Scientist: Which surface of the target does this nanobody cover? The target is a cyanovirin-N domain-containing protein from Mortierella.

Target sequence: MSGNFSQTSNRITLVDGHILSAHCRKANGEWNESKIDLNDFIGNEDGSFEWNGVNFSQTARDTSLLLGDEAKIVADLQSRDQHLKKSTLNLDERITNVDGRLVFGEF

Starting nanobody: QVQLVESGGALVQPGGSLRLSCAASGFTSSRGILRWYRQAPGKEREWVAGMAVKSGYKSYEDSVKGRFTISRDDARNTVYLQMNSLKPEDTAVYYCNVYSRRDYWGQGTQVTVSS

This is the structural model for those sequences.
Amino acid sequence: MSGNFSQTSNRITLVDGHILSAHCRKANGEWNESKIDLNDFIGNEDGSFEWNGVNFSQTARDTSLLLGDEAKIVADLQSRDQHLKKSTLNLDERITNVDGRLVFGEF
Amino acid sequence: QVQLVESGGALVQPGGSLRLSCAASGFTSSRGILRWYRQAPGKEREWVAGMAVKSGYKSYEDSVKGRFTISRDDARNTVYLQMNSLKPEDTAVYYCNVYSRRDYWGQGTQVTVSS
Repeated sequence: MSGNFSQTSNRITLVDGHILSAHCRKANGEWNESKIDLNDFIGNEDGSFEWNGVNFSQTARDTSLLLGDEAKIVADLQSRDQHLKKSTLNLDERITNVDGRLVFGEF
Repeated sequence: QVQLVESGGALVQPGGSLRLSCAASGFTSSRGILRWYRQAPGKEREWVAGMAVKSGYKSYEDSVKGRFTISRDDARNTVYLQMNSLKPEDTAVYYCNVYSRRDYWGQGTQVTVSS
């Protein structure tokens, strides 16, 4: 299981509710700004975040980052019965800092 | 108590080899970026080698490529710098650094290459 981008990145922000931006530390000690579009690999399955889905932001409200020991996103996601369900996804599960670049990876 | 402690610095002859160790305690370096720096007297500290643990990337300053190798022993939470074909210009205090949310630095270990 790789990931843990937040351990080696700072200035972590969410742009337009779906673009993850961070300054990622490189092995040579320099920083690189990197962005990755979470809509390319996160979806909404009946009101819950889903890895390997797409376009979660189209049915999300109030998407935000929760930054602690791990970087998570939190949003109200529309379910099939059209209620909003609060959901959280730990981005550190599948997003890695590869020498200054944010990379989504399956393992 | 968070600490990085370097060891293994010594006086060696040109052409010799030396292995530096950096033991981390109070945190794990397994999620971080591991780096070695060195500082010769009267000079600024310079980056020597680095390794991103999760991705497996390694990179080296040009003057040490092919001679120095950075590595990590996960079971011992320890970072190594294997130094081969040592030259007088490698003489310096060597510092271990781990970045994981913040920078952690060791106190340094002296390497002297002299005949």

Colleague: It covers a short helix bearing Gln7 and Thr8, a strand and loop from Arg25 to Trp31, and loops around Asp69 and Asp99. Numbering is sequential along each chain, not by an antibody scheme. All structures and binding effects here are computed, not measured.

Scientist: Starting with that nanobody as the working design, what does Arg101 to Asn do? This CDR3 arginine lies against the target's Gln7 and Asp69 and hydrogen-bonds to the backbone of Gln7, Gly68 and Asp69.

Colleague: Predicted affinity falls sharply, and no reliable pose emerges. Asparagine is probably too short to reach that loop.

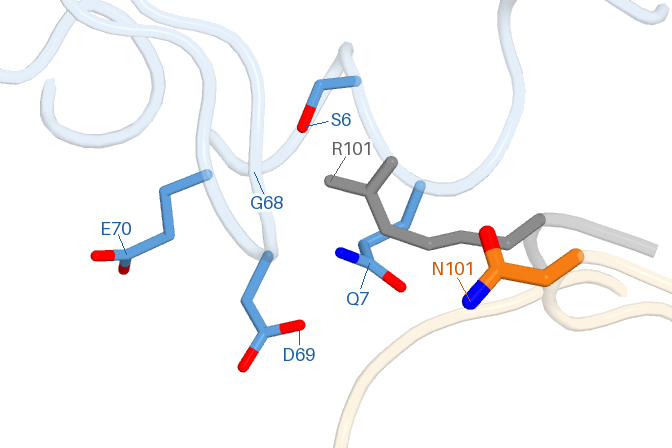
Arg101 to Asn near target Gln7, Gly68 and Asp69, with the old side chain gray, the new one orange and target residues blue. These views use one predicted model apiece and draw its polar contacts as dashes; the description keeps to bonds found in a majority of the models.

Scientist: What about Tyr99 to Arg, in CDR3? The ring rests on the target's Thr8, Arg25 and Trp31.

Colleague: That is a much poorer predicted binder, with uncertain placement. It likely suffers from losing the ring and putting positive charge beside Arg25.

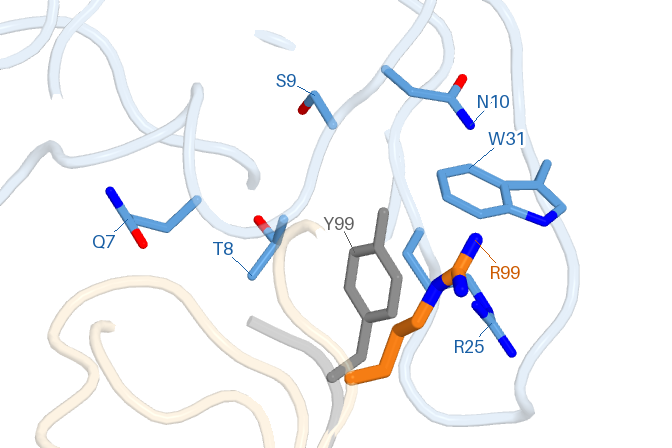
Tyr99 to Arg, overlaid on the earlier pose, by target Thr8, Arg25 and Trp31.

Scientist: And Asp103 to Ser? This CDR3 aspartate forms a salt bridge with target Arg25.

Colleague: Predicted affinity falls steeply, leaving no dependable pose. Neutral serine cannot offset Arg25's charge, which may be why.

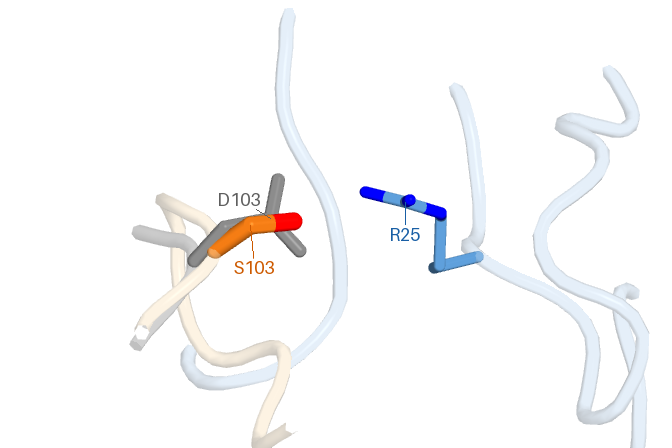
Asp103 to Ser, overlaid on the earlier pose, by target Arg25.

Scientist: Suppose we combine Arg31 to Leu, Arg101 to Pro and Asp103 to Glu. Alongside those CDR3 contacts, CDR1's Arg31 touches target Gln7 and pairs with Asp69.

Colleague: The result is a far poorer predicted binder that cannot be placed reliably. Both arginines facing Asp69 are gone, and proline constrains the backbone, but the effects cannot be separated.

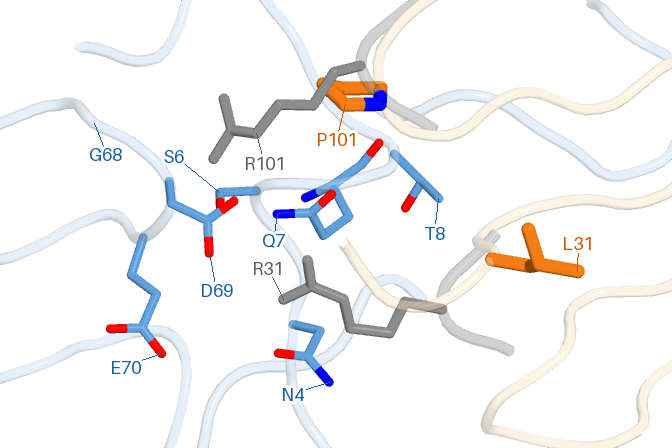
Arg101 to Pro and Arg31 to Leu, overlaid on the earlier pose, near target Gln7 and Asp69.

Scientist: How does Ser100 to Asn fare? This CDR3 serine hydrogen-bonds to target Gln7.

Colleague: There is a large fall in predicted affinity, and the pose is unresolved. Asparagine can hydrogen-bond too, so the contacts offer no clear explanation.

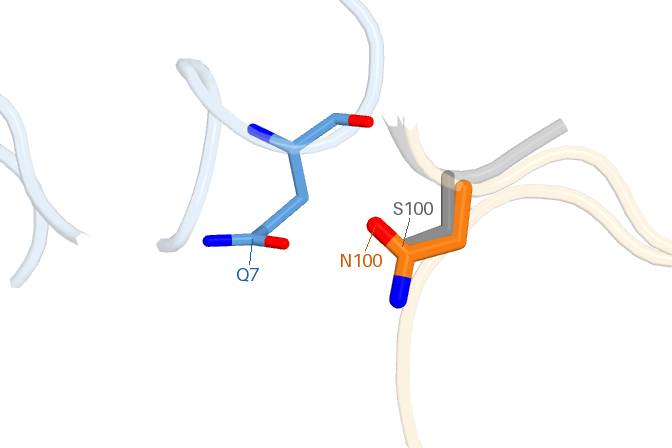
Ser100 to Asn beside target Gln7.

Scientist: What about Ala52 to Ile, in CDR2? The alanine has no consistent contact with the target.

Colleague: Predicted affinity rises, and this becomes the working design. Isoleucine reaches target Ala27 and Asp99, probably filling space that alanine leaves empty. The binder's Lys54 also gains contact with Asn4, while its Ile33 leaves Lys26.

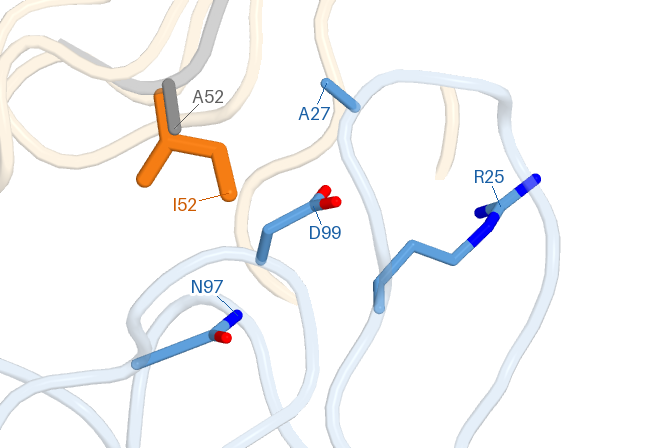
Ala52 to Ile near target Ala27 and Asp99.

Scientist: And Ile52 to Phe, at that same spot against Ala27 and Asp99?

Colleague: Predicted affinity is essentially unchanged, so isoleucine stays. The ring adds target Lys26 and Asn97, but the binder's Lys54 loses Asn4 and its Ser55 loses Val98. The gains and losses may cancel.

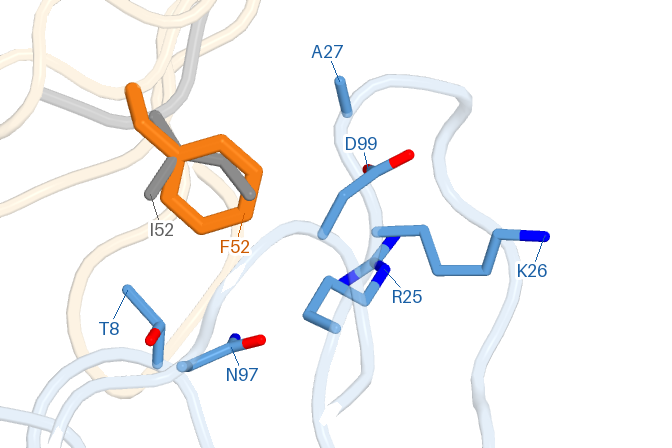
Ile52 to Phe among target Lys26, Ala27, Asn97 and Asp99.

Scientist: What does Arg101 to Thr do? The arginine now bonds to the target backbone at Ser6 as well as Gln7, Gly68 and Asp69.

Colleague: It makes a poorer predicted binder. Threonine keeps the backbone bond and packing with Gln7 but loses the rest, again suggesting that reach matters.

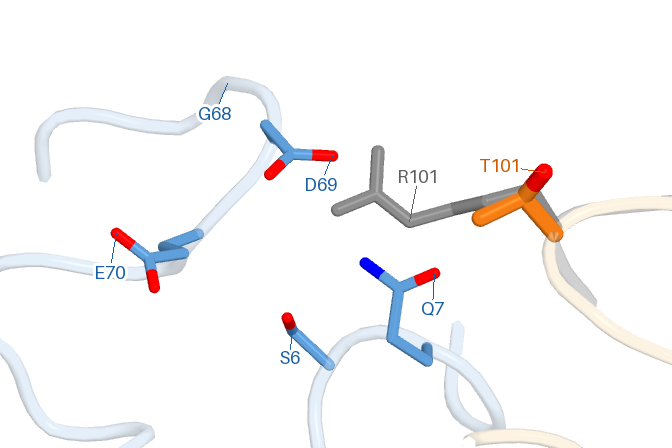
Arg101 to Thr near target Ser6, Gln7, Gly68 and Asp69.

Scientist: And Lys54 to Arg? This CDR2 lysine lies against target Gly3 and Asn4.

Colleague: This is a better predicted binder, and we carry it forward. Arginine touches Met1 and Gly3. Its broad, flat tip may suit the target's N-terminus, though the contacts hardly settle that.

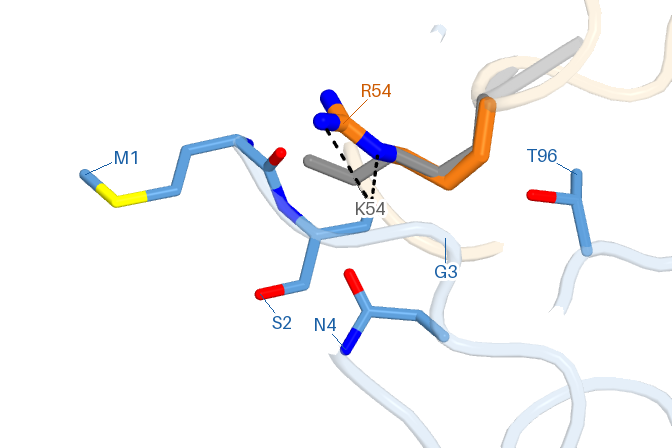
Lys54 to Arg near target Met1, Gly3 and Asn4.

Scientist: Take Arg35 to Asn, Ile52 to Leu and Ser100 to Thr together. CDR1's Arg35 covers target Ala27, Asn28 and Gly29, near the like-charged Arg25. Ile52 touches Ala27 and Asp99, and Ser100 bonds to Gln7.

Colleague: Predicted affinity falls. Asn35 bonds to Ala27's backbone, Leu52 adds Asn97, and Thr100 keeps the Gln7 bond. Lost packing at position 35 might contribute, but no mutation is isolated.

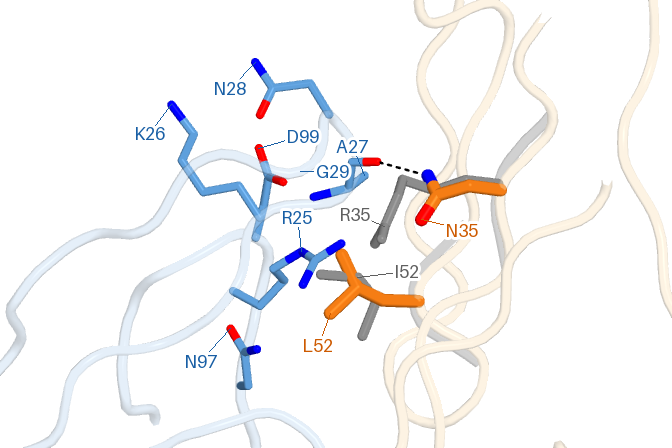
Ile52 to Leu and Arg35 to Asn near target Arg25, Ala27, Asn97 and Asp99.

Scientist: What about Tyr57 to Met, in CDR2? The tyrosine sits against target Ala27 and Asp99 and hydrogen-bonds to the latter.

Colleague: Predicted affinity falls a long way. Methionine only packs against Asp99, and the binder's Arg54 picks up Phe107. Losing the ring and its hydroxyl is the likely cost.

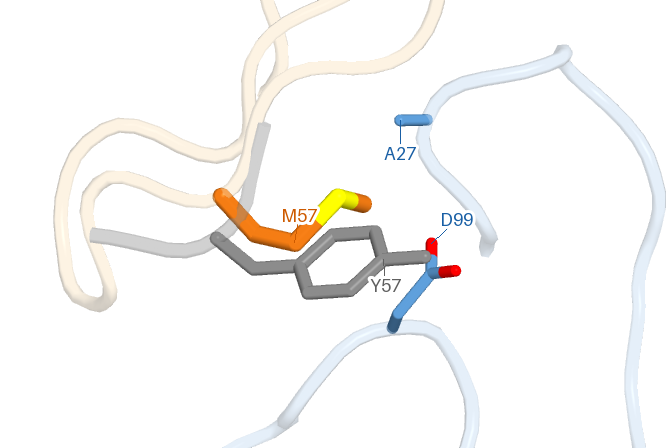
Tyr57 to Met beside target Ala27 and Asp99.

Scientist: Consider Arg31 to Ile, Ser55 to Asp and Tyr57 to Arg. Arg31 meets target Asn4, Gln7 and Asp69, CDR2's Ser55 touches Val98, and Tyr57 covers Ala27 and Asp99.

Colleague: Together they give a much poorer predicted binder with no trustworthy pose. A salt bridge and the ring disappear, and a new acid may sit near Asp99. Any could contribute.

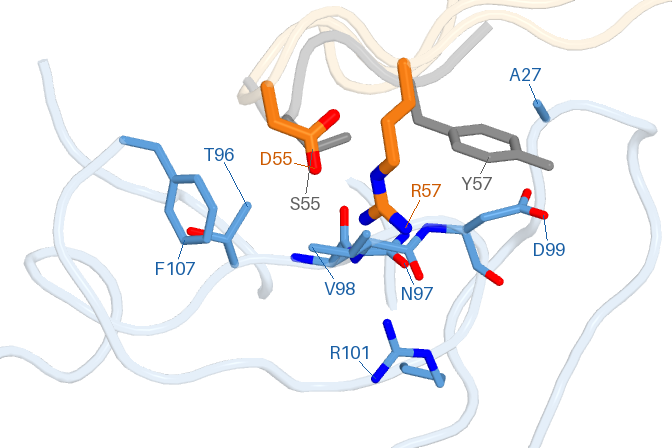
Tyr57 to Arg and Ser55 to Asp, overlaid on the earlier pose, near target Ala27, Val98 and Asp99.

Scientist: How about Ser100 to Arg, replacing the serine bonded to target Gln7?

Colleague: Predicted affinity falls. The Gln7 bond survives, but the binder's Arg31 loses Asn4. Perhaps the two arginines crowd or repel each other.

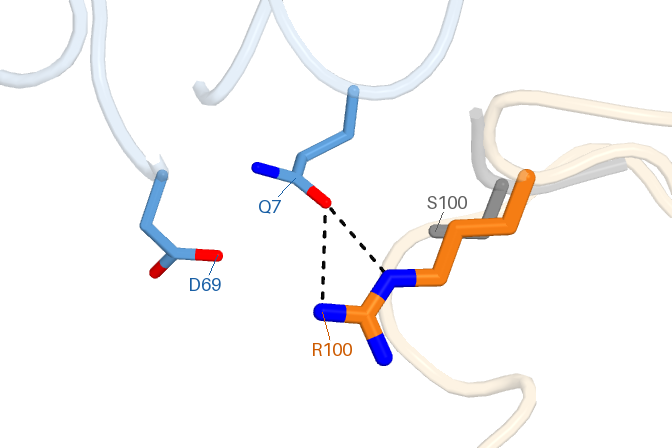
Ser100 to Arg near target Gln7 and Asp69.

Scientist: And Arg31 to Glu? The arginine packs against target Asn4 and Gln7 and pairs with Asp69.

Colleague: That is a far poorer predicted binder. Glutamate bonds to Asn4 and touches Gln7, but the salt bridge goes, plausibly because like charges now face each other. Elsewhere, the binder's Ile33 regains Lys26, while its Arg54, Ser55 and Arg101 lose Gly3, Val98 and Gly68 respectively.

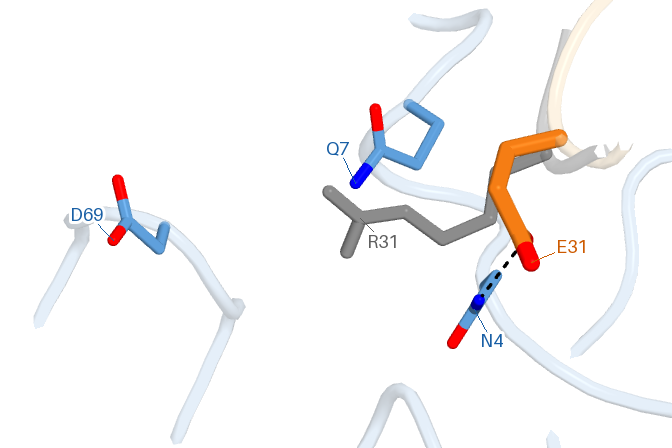
Arg31 to Glu near target Asn4, Gln7 and Asp69.

Scientist: What of Ile33 to Ala, Arg101 to Asn and Asp103 to Ser? CDR1's Ile33 rests on target Thr8 and Arg25, Arg101 bonds to Gln7, Gly68 and Asp69, and Asp103 pairs with Arg25.

Colleague: Predicted affinity falls heavily, with no settled pose. Both CDR3 mutations are already damaging alone, so this says little about Ile33.

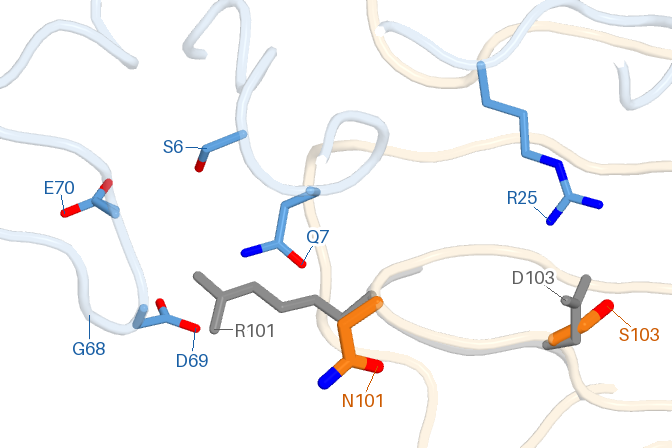
Arg101 to Asn and Asp103 to Ser, overlaid on the earlier pose, near target Gln7, Arg25 and Asp69.

Scientist: And Gly32 to Leu? This CDR1 glycine only grazes target Thr8.

Colleague: It is a much poorer predicted binder, and its position is uncertain. Leucine may not fit, or the loop may need glycine's backbone freedom.

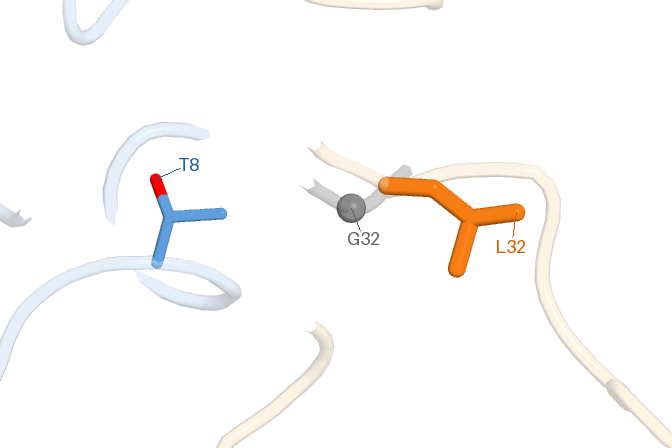
Gly32 to Leu beside target Thr8.

Scientist: Suppose we combine Arg31 to Glu, Arg35 to Met and Ser100 to Arg. Arg31 meets target Asn4, Gln7 and Asp69, Arg35 covers Ala27 to Gly29 near Arg25, and Ser100 bonds to Gln7.

Colleague: Predicted affinity rises, making this the working design. Glu31 bonds to Asn4, Arg100 bonds to and packs against Gln7, and Met35 just brushes Arg25, Ala27 and Gly29. The binder's Arg54 gains Thr96 and a bond to Gly3's backbone, and its Ile33 regains Lys26. Its Ser55 leaves Val98, and its Tyr57 and Arg101 lose their bonds to Asp99 and Gly68.

Glu31 and Arg100 each lower predicted affinity alone, so their charges may compensate for each other. Met35 could also relieve repulsion from Arg25, but it is never tested alone.

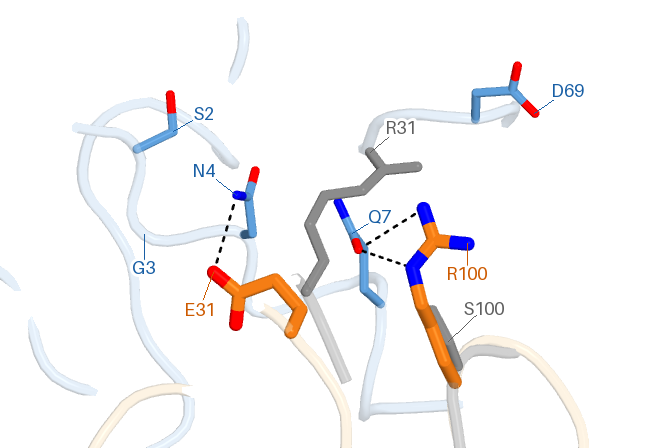
Arg31 to Glu and Ser100 to Arg near target Asn4, Gln7 and Asp69.

Scientist: What does Glu31 to His do? The glutamate bonds to target Asn4 and packs against Asn4 and Gln7.

Colleague: Predicted affinity falls markedly. Histidine keeps those contacts, but the binder's Ile33 loses Lys26, and its Arg54 trades Thr96 and the Gly3 bond for Met1. Possibly Arg100 needs a negative neighbor.

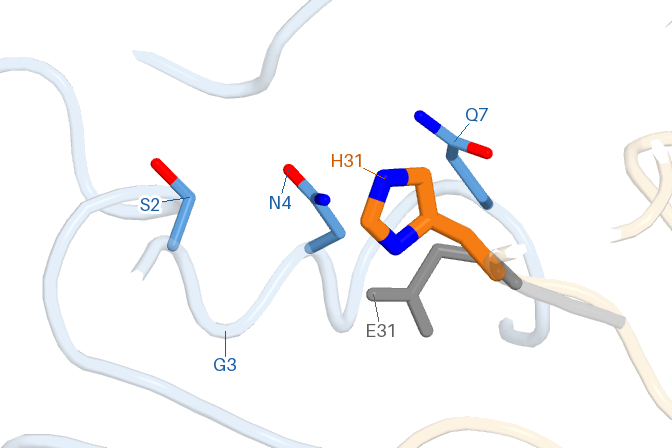
Glu31 to His near target Asn4 and Gln7.

Scientist: And Arg100 to Tyr? The arginine both bonds to and lies against target Gln7.

Colleague: That yields a poorer predicted binder. Tyrosine keeps the packing but loses the hydrogen bond and the positive charge that may complement the binder's Glu31.

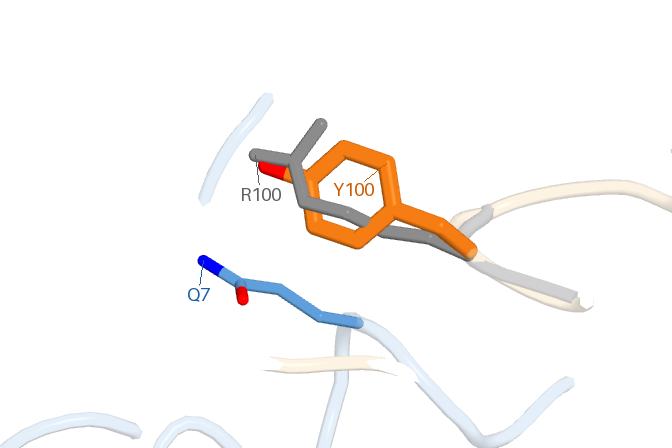
Arg100 to Tyr beside target Gln7.

Scientist: Which design is best overall?

Colleague: The one carrying Arg31 to Glu, Arg35 to Met, Ala52 to Ile, Lys54 to Arg and Ser100 to Arg. It is a far better predicted binder than the starting nanobody, with a confidently modelled interface.

Final sequence: QVQLVESGGALVQPGGSLRLSCAASGFTSSEGILMWYRQAPGKEREWVAGMIVRSGYKSYEDSVKGRFTISRDDARNTVYLQMNSLKPEDTAVYYCNVYRRRDYWGQGTQVTVSS

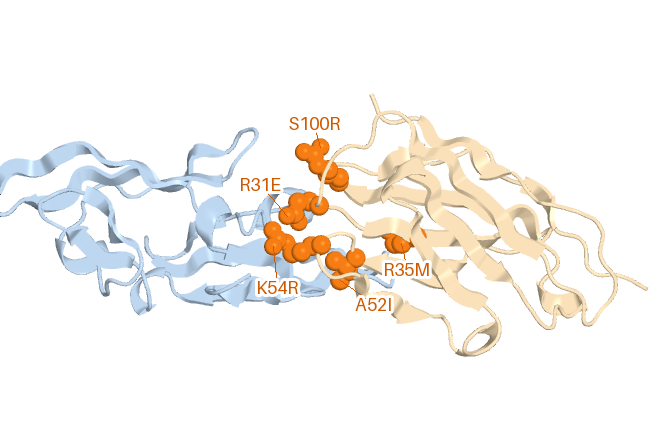
The final complex, with the target pale blue, the binder pale orange and side chains that differ from the start as orange spheres.

Scientist: So what does this target want from a binder?

Colleague: The predictions favor a CDR3 with aromatic Tyr99 against the target's Thr8, Arg25 and Trp31, long Arg101 spanning Gln7 and Asp69, and acidic Asp103 facing Arg25. In CDR2 they favor a sizable hydrophobic residue at 52 and tyrosine at 57, both over Ala27 and Asp99, plus arginine at 54 by the target's N-terminus. The binder's Ile33 and framework Trp47 cover the stretch from Arg25 to Asn28, though neither is changed alone.

Glu31 and Arg100, facing Asn4 and Gln7, are favored as a set with Met35, so avoid introducing either by itself. The predictions also argue against bulk at 32, short side chains at 101, replacing the ring at 57 or 99, and removing the acid at 103.